Antibody replacements against the nucleotide exchange factor GrpE

The target is the nucleotide exchange factor GrpE from Nitrososphaeria (possibly one domain of it): MTYEDLIHDSITFFENAQKRTMEKIEQTERESTKLQLNKELEAFEHLKGYWNQEKLRLELNKKYSSS
The starting antibody, VH then VL, each chain numbered sequentially, with H: or L: marking antibody residues and no prefix marking target residues: VH: QVQLQESGPGLVKPSQTLSLTCSFSGFSFSKDLLKLGWIRQPSGKGLEWLAHIRSAGLKRYNPSLKSRLTISKDTSKNQVSLKITSVTAADTAVYFCARLDLNDYKYDDWGQGTLVTVSS VL: DIQMTQSTSSLSASVGDRVTITCRASQDIGFMLSWYQQKPGKAVKLLIYYAVRLQSGVPSRFSGSGSGTDYTLTISSLQQEDFATYFCLQVGDRPYTFGQGTKLEIK

A model of the two together, with the target as the first chain:
Amino acid sequence: MTYEDLIHDSITFFENAQKRTMEKIEQTERESTKLQLNKELEAFEHLKGYWNQEKLRLELNKKYSSS
Amino acid sequence: QVQLQESGPGLVKPSQTLSLTCSFSGFSFSKDLLKLGWIRQPSGKGLEWLAHIRSAGLKRYNPSLKSRLTISKDTSKNQVSLKITSVTAADTAVYFCARLDLNDYKYDDWGQGTLVTVSS
Amino acid sequence: DIQMTQSTSSLSASVGDRVTITCRASQDIGFMLSWYQQKPGKAVKLLIYYAVRLQSGVPSRFSGSGSGTDYTLTISSLQQEDFATYFCLQVGDRPYTFGQGTKLEIK
């Protein structure tokens, strides 16, 4: 598994986690549970953000490798 | 077609509550990874982020204004609203509704803005 | 709070010029920066997101670069319709904060 594969798989993992969490929120009536699930969504967004930053760093490194 | 339209009072007296409404269409607030929020621009000055809200109700506020701000949603009307209490001349600004896309962390759609003047 | 600084408040240029506008963040924001165009009477338009990604429908003469704390918007060949105010926004940490804006004026 390459580092590029790890980046891709990690982004996909957190995208799927966000989707599942949004589905749970739609099915939940209790407000305290909705609040907790919204905090989990935020955490998944931040974790996905980390891997998107790694993706960009890798892309920029490739652009500069030829000069 | 994504559309965002702000509406507000135009003129508000000092110490009163400023109320704004954003009506939106062309996307699903409940199904998409996004936030709706408010940004303002005083005349001749820079932009200031105020607040945003998720479809599931999680709210975040600019801490410098947090005690005076309330953001809310009405999903049946496709509306997001902002209240600012105890207004002063410093709250005179153009107020924008904007949509934050959480896949790419970008404000990809903005309303045209509504001017609110606080007149003493 | 993260402060965003656009060192140039106003810039004069001619059609065909290459223009650069710079934003500096008070701390590393990890590419979590976008560039916007503002014209009087028009909705604000997104140009660049993730510091380097071109938004769909934006002309290819616009580009973004930078990392860490220093970010740049470049217009490779200025057109008549590009005279506007440009500002950056960081979304790396709340509260989200904007640069002061750079007004691009015809020379």
The structures described here are computer predictions, and every verdict on binding was derived from them, not from an experiment.

Step 1. The replacements were H:S30T + L:F31D + L:R94Q. In CDR-H1, H:Ser30 only grazed Met22 and Glu26. In CDR-L1, L:Phe31 lay against Leu56, Arg57 and Leu60, while L:Arg94 in CDR-L3 formed a salt bridge with Glu42. The combination scored far below the starting design, which remained the template. The antibody could not be placed reliably, so there are no new contacts to read. One likely factor is that L:F31D put a charged side chain where an aromatic ring had covered two leucines.

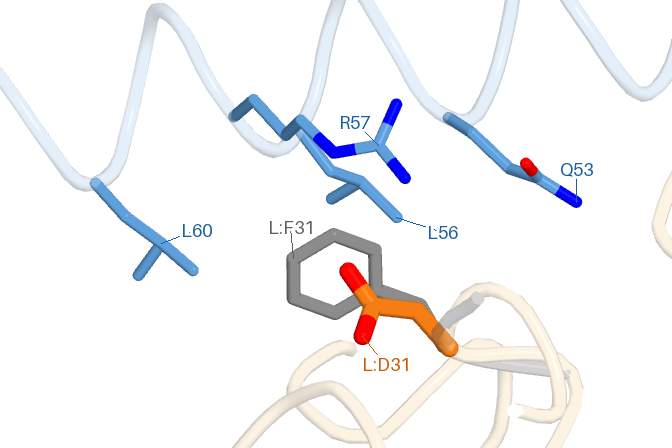
Close-up of L:F31D laid onto the earlier design's pose, with the old side chain in gray, the new one in orange and target residues Gln53, Leu56, Arg57 and Leu60 in blue. The close-ups each come from a single predicted structure, whose polar contacts are dashed; the discussion ignores those that don't recur across predictions.

Step 2. Next came L:R53M + L:R94Y. L:Arg53, in CDR-L2, made a salt bridge with Glu59 but also sat near the like-charged Lys55; L:Arg94 paired with Glu42. The predicted effect was strongly negative, and the template did not change. Again the model offered no dependable placement. Both replacements removed a positive charge facing a target acid, which may explain the drop, but the pair cannot show which loss mattered.

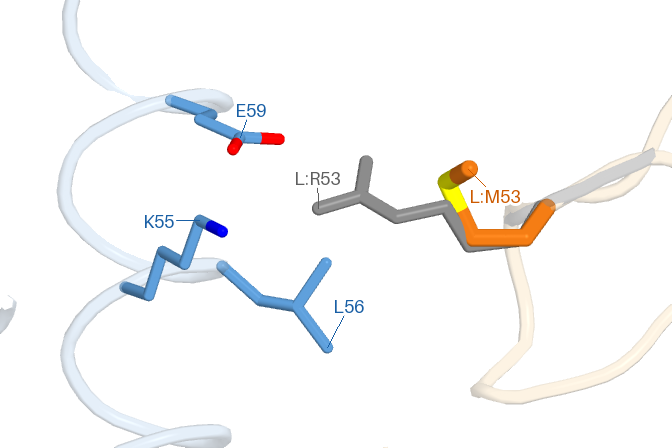
Close-up of L:R53M laid onto the earlier design's pose, with target residues Lys55, Leu56 and Glu59.

Step 3. L:R53L + L:R94Y tested leucine at the same CDR-L2 position, again with tyrosine in CDR-L3. The residues replaced were the same arginines, bridged to Glu59 and Glu42. This pair too was computed to be highly unfavorable, and the template stood. No trustworthy pose emerged. Like methionine, leucine cannot replace arginine's charge opposite Glu59, a plausible but unisolated cause.

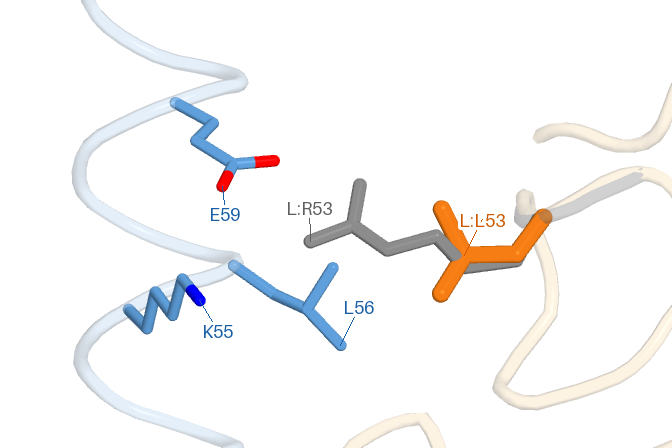
Close-up of L:R53L laid onto the earlier design's pose, with target residues Lys55, Leu56 and Glu59.

Step 4. The replacements were H:A56G + H:Y105W. H:Ala56, in CDR-H2, packed against Ile25, and H:Tyr105, in CDR-H3, made only slight contact with Glu45 and His46. Together they scored above the template, and both were carried forward. H:Trp105 now packed against Glu45, while H:Gly56 lightly touched Lys34, Leu35 and Asn38. H:Leu33 gained Leu41 and H:Leu58 gained Leu35, although L:Tyr50 lost its packing on Asn52 and Leu56. Tryptophan's larger aromatic surface probably helped, but the glycine's share is unknown.

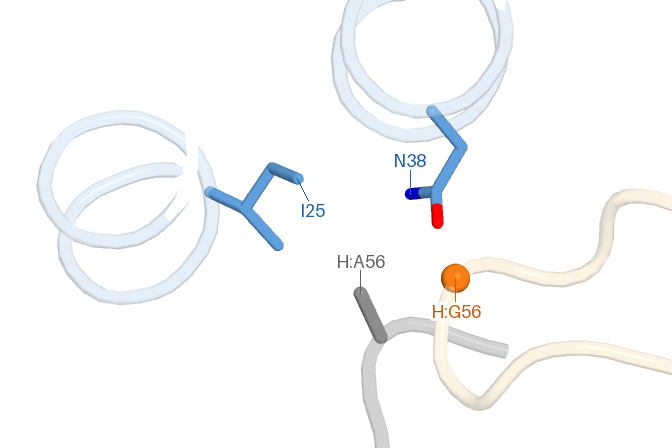
Close-up of H:A56G, with target residues Ile25 and Asn38.

Step 5. H:D32S + H:L102T + L:M32F touched three loops. H:Asp32 in CDR-H1 brushed Met22, H:Leu102 in CDR-H3 packed on Glu45, and L:Met32 in CDR-L1 packed on Gln53. The trio was computed to be favorable relative to the template and became part of it. H:Ser32 still only brushed Met22, H:Thr102 added a hydrogen bond to Glu45, and L:Phe32 reached Gly49 as well as Gln53. H:Lys31 gained a salt bridge with Glu26, and H:Lys35 gained one with Glu45; H:Arg54 lost a hydrogen bond to Asn38, and H:Leu58 lost Leu35. Removing an acidic side chain from a loop facing target glutamates may have eased repulsion.

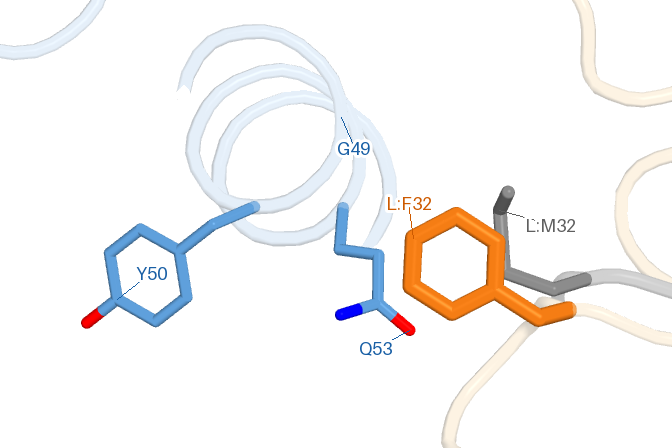
Close-up of L:M32F, with target residues Gly49, Tyr50 and Gln53.

Step 6. Here the replacements were H:R54Q + L:Y50F, both in second CDR loops. H:Arg54 packed on Asn38 and Leu41 and bridged to Glu45; L:Tyr50 packed on Asn52 and Leu56. The predicted effect was positive, so both changes entered the template. H:Gln54 gave up the salt bridge but hydrogen-bonded to Asn38 and packed on it, and L:Phe50 added Gln53 to its earlier neighbors. Phenylalanine, lacking tyrosine's hydroxyl, may suit the surface around Leu56 better, though the pair does not separate the two effects.

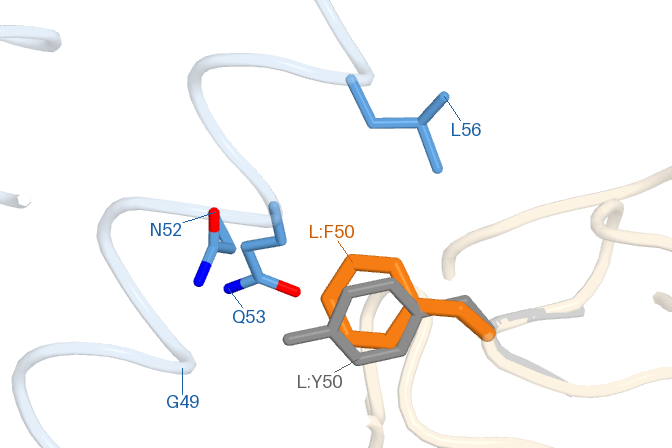
Close-up of L:Y50F, with target residues Gly49, Asn52, Gln53 and Leu56.

Step 7. H:S32Y + H:L33T + H:R60E changed CDR-H1 twice and CDR-H2 once. H:Ser32 brushed Met22, H:Leu33 packed on Met22, Leu41 and Glu45, and H:Arg60 held a salt bridge with Glu42. This version fell far below the template, which was kept. H:Tyr32 did gain a hydrogen bond to Gln18 and packing on Gln18, Met22 and Leu41, and H:Lys35 gained a bridge to Glu42. But H:Thr33 merely grazed Glu45, H:Glu60 had no lasting contact, and H:Lys31 lost Glu26. Reversing the charge opposite Glu42 is a likely contributor.

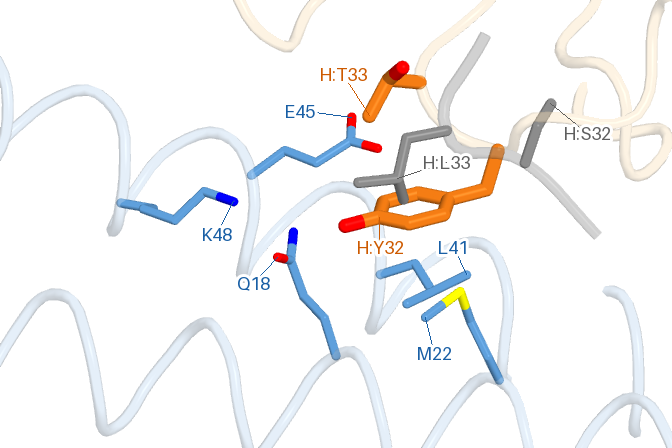
Close-up of H:S32Y + H:L33T, with target residues Gln18, Met22, Leu41, Glu45 and Lys48.

Step 8. The pair was H:K35L + L:G30K. H:Lys35, in CDR-H1, formed a salt bridge with Glu45, while L:Gly30, in CDR-L1, lightly touched Gln53. Relative to the template, the result was computed to be very unfavorable, and neither change was kept. The predicted placement was too uncertain to interpret. Leucine cannot pair with Glu45 as lysine did, which may account for part of the loss; the effect of the new light-chain lysine is not separable.

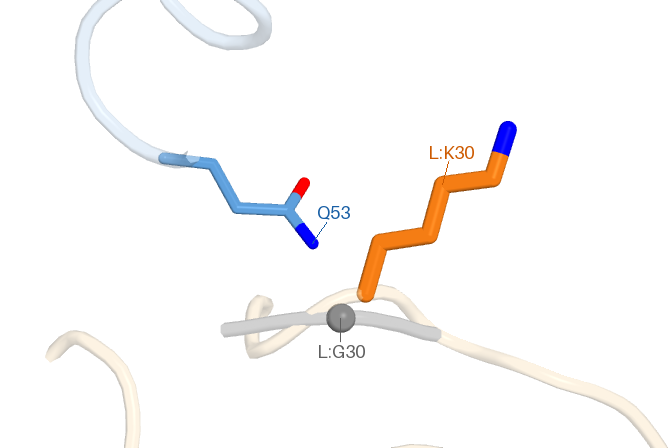
Close-up of L:G30K, with target residue Gln53.

Step 9. H:K35A + L:V91L + L:R94Y followed. H:Lys35 bridged to Glu45 and L:Arg94 to Glu42, whereas L:Val91 in CDR-L3 had no steady target contact. The combination scored far below the template, which stayed in place. Once more there was no reliable pose. Removing two positive charges from an interface rich in target acids is a reasonable suspect, with the individual contributions unresolved.

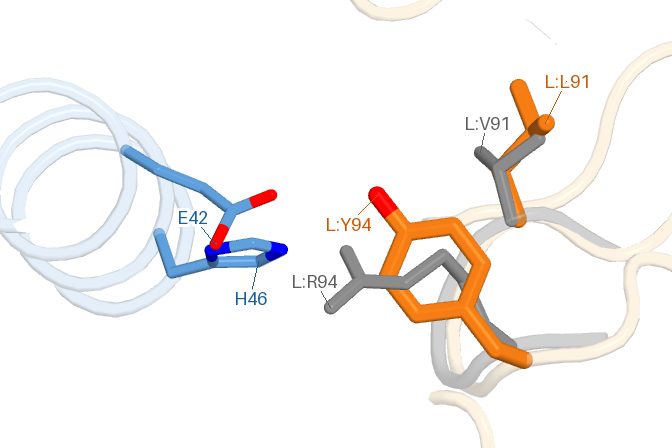
Close-up of L:V91L + L:R94Y laid onto the earlier design's pose, with target residues Glu42 and His46.

Step 10. The set was H:L58R + H:R60K + L:R94L. H:Leu58, in CDR-H2, packed on Asn38, Lys39 and Glu42; H:Arg60 and L:Arg94 both bridged to Glu42. A large negative effect was predicted, leaving the template as it was. The antibody's position was not resolved with confidence. An arginine at H:58 might be repelled by Lys39, but Glu42 is also nearby, so the contacts do not settle the cause.

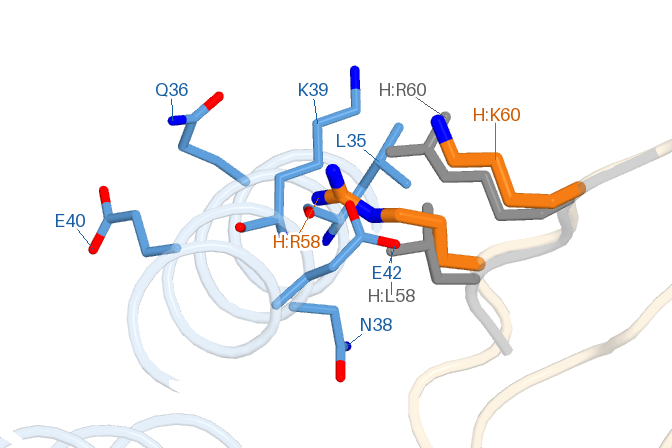
Close-up of H:L58R + H:R60K laid onto the earlier design's pose, with target residues Leu35, Gln36, Asn38, Lys39, Glu40 and Glu42.

Step 11. H:Q54L + H:G56S + H:W105Y revisited earlier positions. H:Gln54 hydrogen-bonded to and packed on Asn38, H:Gly56 hydrogen-bonded to Asn38 through its backbone, and H:Trp105 packed on Glu45 and His46. The trio was computed to be about even with the template, which was retained. H:Leu54 only skimmed Leu41, but H:Ser56 kept the backbone bond and added another to Asn38, and H:Tyr105 hydrogen-bonded to and packed on Asn52. L:Gly30 gained a backbone hydrogen bond to Gln53, while H:Lys31 lost Glu26 and H:Leu58 lost Lys39. Polar gains may have offset the lost contacts.

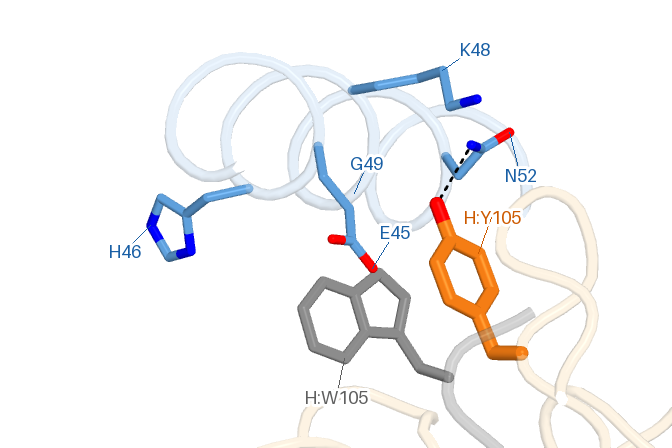
Close-up of H:W105Y, with target residues Glu45, His46, Lys48, Gly49 and Asn52.

Step 12. The replacements were H:L58W + L:F50L. H:Leu58 packed on Asn38, Lys39 and Glu42, and L:Phe50 on Asn52, Gln53 and Leu56. They scored far below the template, so it was not updated. H:Trp58 packed only on Asn38, and L:Leu50 scarcely met Leu56. L:Val52 gained Leu60, but H:Gln54 lost its packing on Asn38 and H:Gly56 its backbone hydrogen bond there. Tryptophan may simply be too large for the leucine's place.

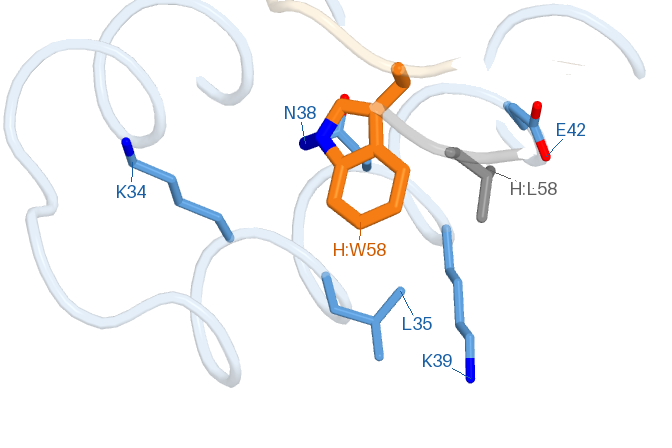
Close-up of H:L58W, with target residues Lys34, Leu35, Asn38, Lys39 and Glu42.

Step 13. L:G30A + L:F31Y changed neighbors in CDR-L1. L:Gly30 lightly touched Gln53; L:Phe31 packed on Gln53, Leu56, Arg57 and Leu60 and made a backbone hydrogen bond to Gln53. The predicted effect was sharply negative, and the template held. L:Ala30 now packed on Gln53, and L:Tyr31 kept the packing but lost the backbone bond, while L:Phe50 lost Leu56. The added hydroxyl may be unwelcome near the leucines, but these modest shifts do not fully explain so large a drop.

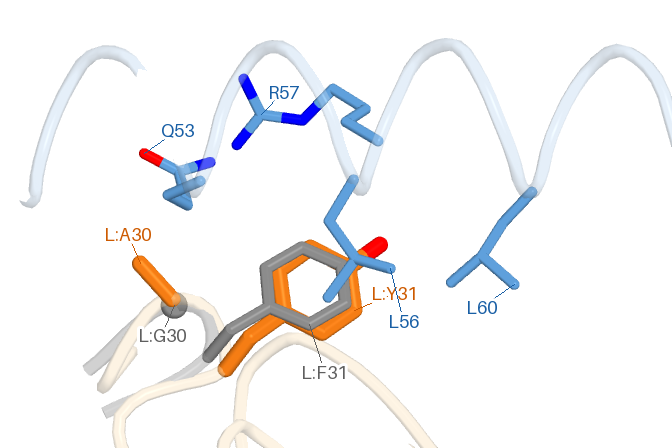
Close-up of L:G30A + L:F31Y, with target residues Gln53, Leu56, Arg57 and Leu60.

Step 14. H:L58I + L:G92I came next. H:Leu58 had the same Asn38, Lys39 and Glu42 contacts as before, and L:Gly92 in CDR-L3 slightly touched Tyr50. Against the template, the pair was computed to be far less favorable and was dropped. H:Ile58 retained only Asn38, and L:Ile92 had no steady contact. H:Gln54 lost its packing on Asn38, and L:Phe31 its backbone bond to Gln53. Isoleucine is equally nonpolar, so side-chain shape may matter at H:58.

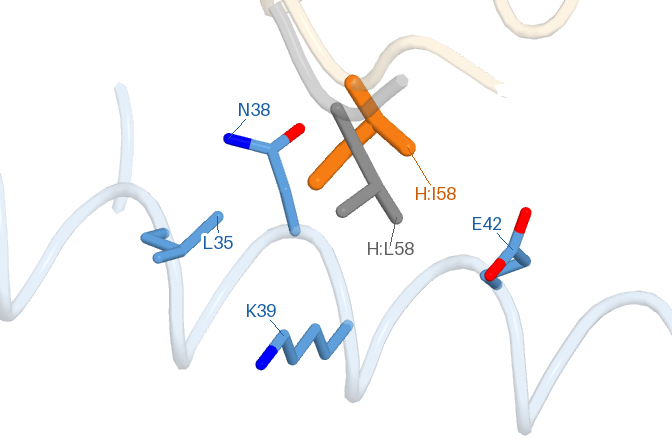
Close-up of H:L58I, with target residues Leu35, Asn38, Lys39 and Glu42.

Step 15. The pair was H:L34V + L:R94Y. H:Leu34, in CDR-H1, had no steady target contact, and L:Arg94 bridged to Glu42. Together they scored above the template, and both were adopted. H:Val34 still made no steady contact, while L:Tyr94 hydrogen-bonded to Glu42. H:Ser30 gained a hydrogen bond to Glu26, H:Leu33 gained Gln18, and H:Lys35 gained a bridge to Glu42; H:Lys31 lost its salt bridge with Glu26, H:Trp105 lost His46, and L:Phe31 lost its backbone bond. Tyrosine probably worked here because it kept a polar link to Glu42 without needing a charge.

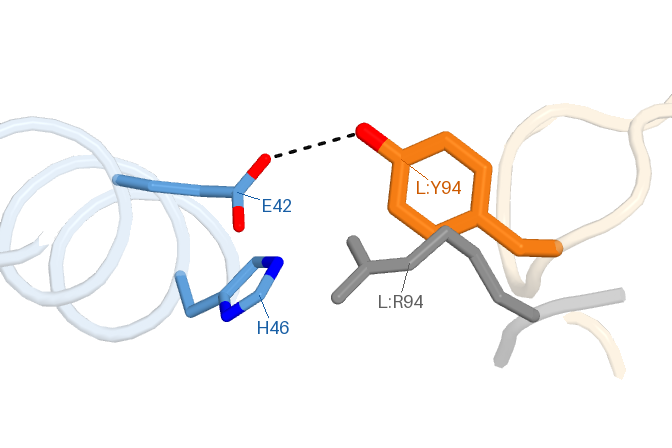
Close-up of L:R94Y, with target residues Glu42 and His46.

Step 16. The replacements were H:S32A + H:L33A + H:G57A. H:Ser32 brushed Met22, H:Leu33 packed on Gln18, Met22 and Leu41, and H:Gly57 in CDR-H2 made a backbone hydrogen bond to Asn38. The trio was computed to be far worse than the template and was not kept. None of the new alanines held a steady contact. H:Trp105 regained His46 but lost Lys48, and backbone hydrogen bonds from H:Gly56 to Leu35 and from H:Leu58 to Asn38 disappeared. Alanine is probably too small to replace the leucine's packing.

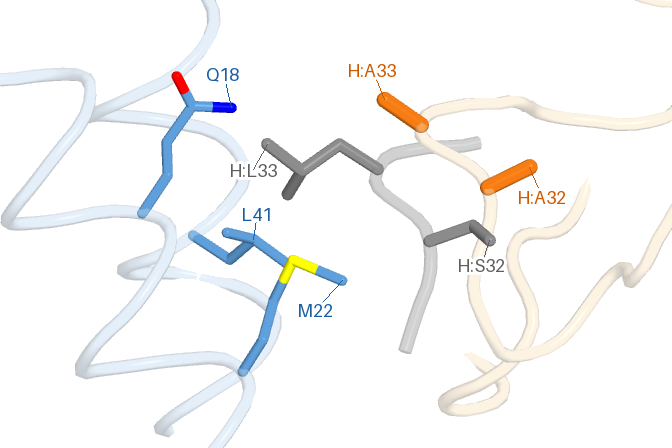
Close-up of H:S32A + H:L33A, with target residues Gln18, Met22 and Leu41.

The best design overall was the template established in step 15, predicted to be far better than the starting antibody: VH: QVQLQESGPGLVKPSQTLSLTCSFSGFSFSKSLVKLGWIRQPSGKGLEWLAHIQSGGLKRYNPSLKSRLTISKDTSKNQVSLKITSVTAADTAVYFCARLDTNDWKYDDWGQGTLVTVSS VL: DIQMTQSTSSLSASVGDRVTITCRASQDIGFFLSWYQQKPGKAVKLLIYFAVRLQSGVPSRFSGSGSGTDYTLTISSLQQEDFATYFCLQVGDYPYTFGQGTKLEIK

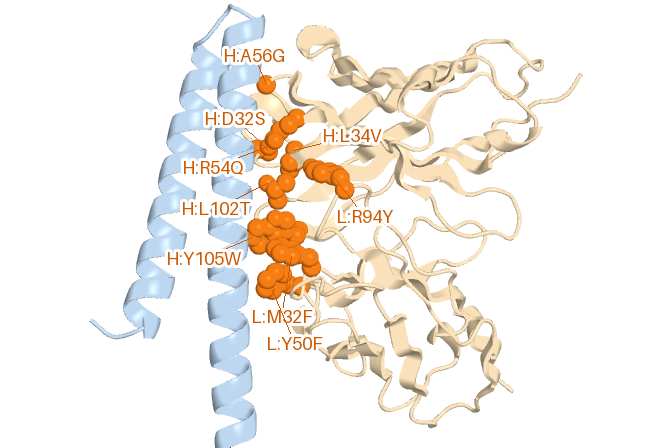
The whole final complex, with the target in pale blue, the antibody in pale orange and the side chains that differ from the start as orange spheres.

What this target wants from a binder, as far as the predictions go, is nonpolar packing framed by positive charge. On the heavy chain, the models favor leucine at H:33, against Gln18, Met22 and Leu41, and at H:58, against Leu35, Asn38, Lys39 and Glu42. Threonine and alanine at H:33, and arginine, tryptophan and isoleucine at H:58, all appeared in much poorer combinations. On the light chain, aromatic residues at L:31, L:32 and L:50 cover Gly49, Asn52, Gln53, Leu56 and Leu60. Phenylalanine is the safest choice at L:31, and an acid there is best avoided.

The target's glutamates favor lysine at H:35, facing Glu42 and Glu45, and arginine at H:60 and L:53, facing Glu42 and Glu59. Every combination that altered one of these did much worse, though always alongside other changes. Charge is not required everywhere: glutamine at H:54 and tyrosine at L:94 both belong to the best design, using hydrogen bonds to Asn38 and Glu42. Yet L:R94Y also appeared in poor combinations, so its value may depend on its surroundings.

Glycines at H:56 and H:57 provide backbone hydrogen bonds to Asn38. Serine was tolerated at H:56 in a combination that came out even, whereas alanine at H:57 was tried only in a poor one. At H:105, a large aromatic residue looks useful, and tyrosine may serve nearly as well as tryptophan. Because almost every result came from changes made together, these are preferences to test one at a time, not rules.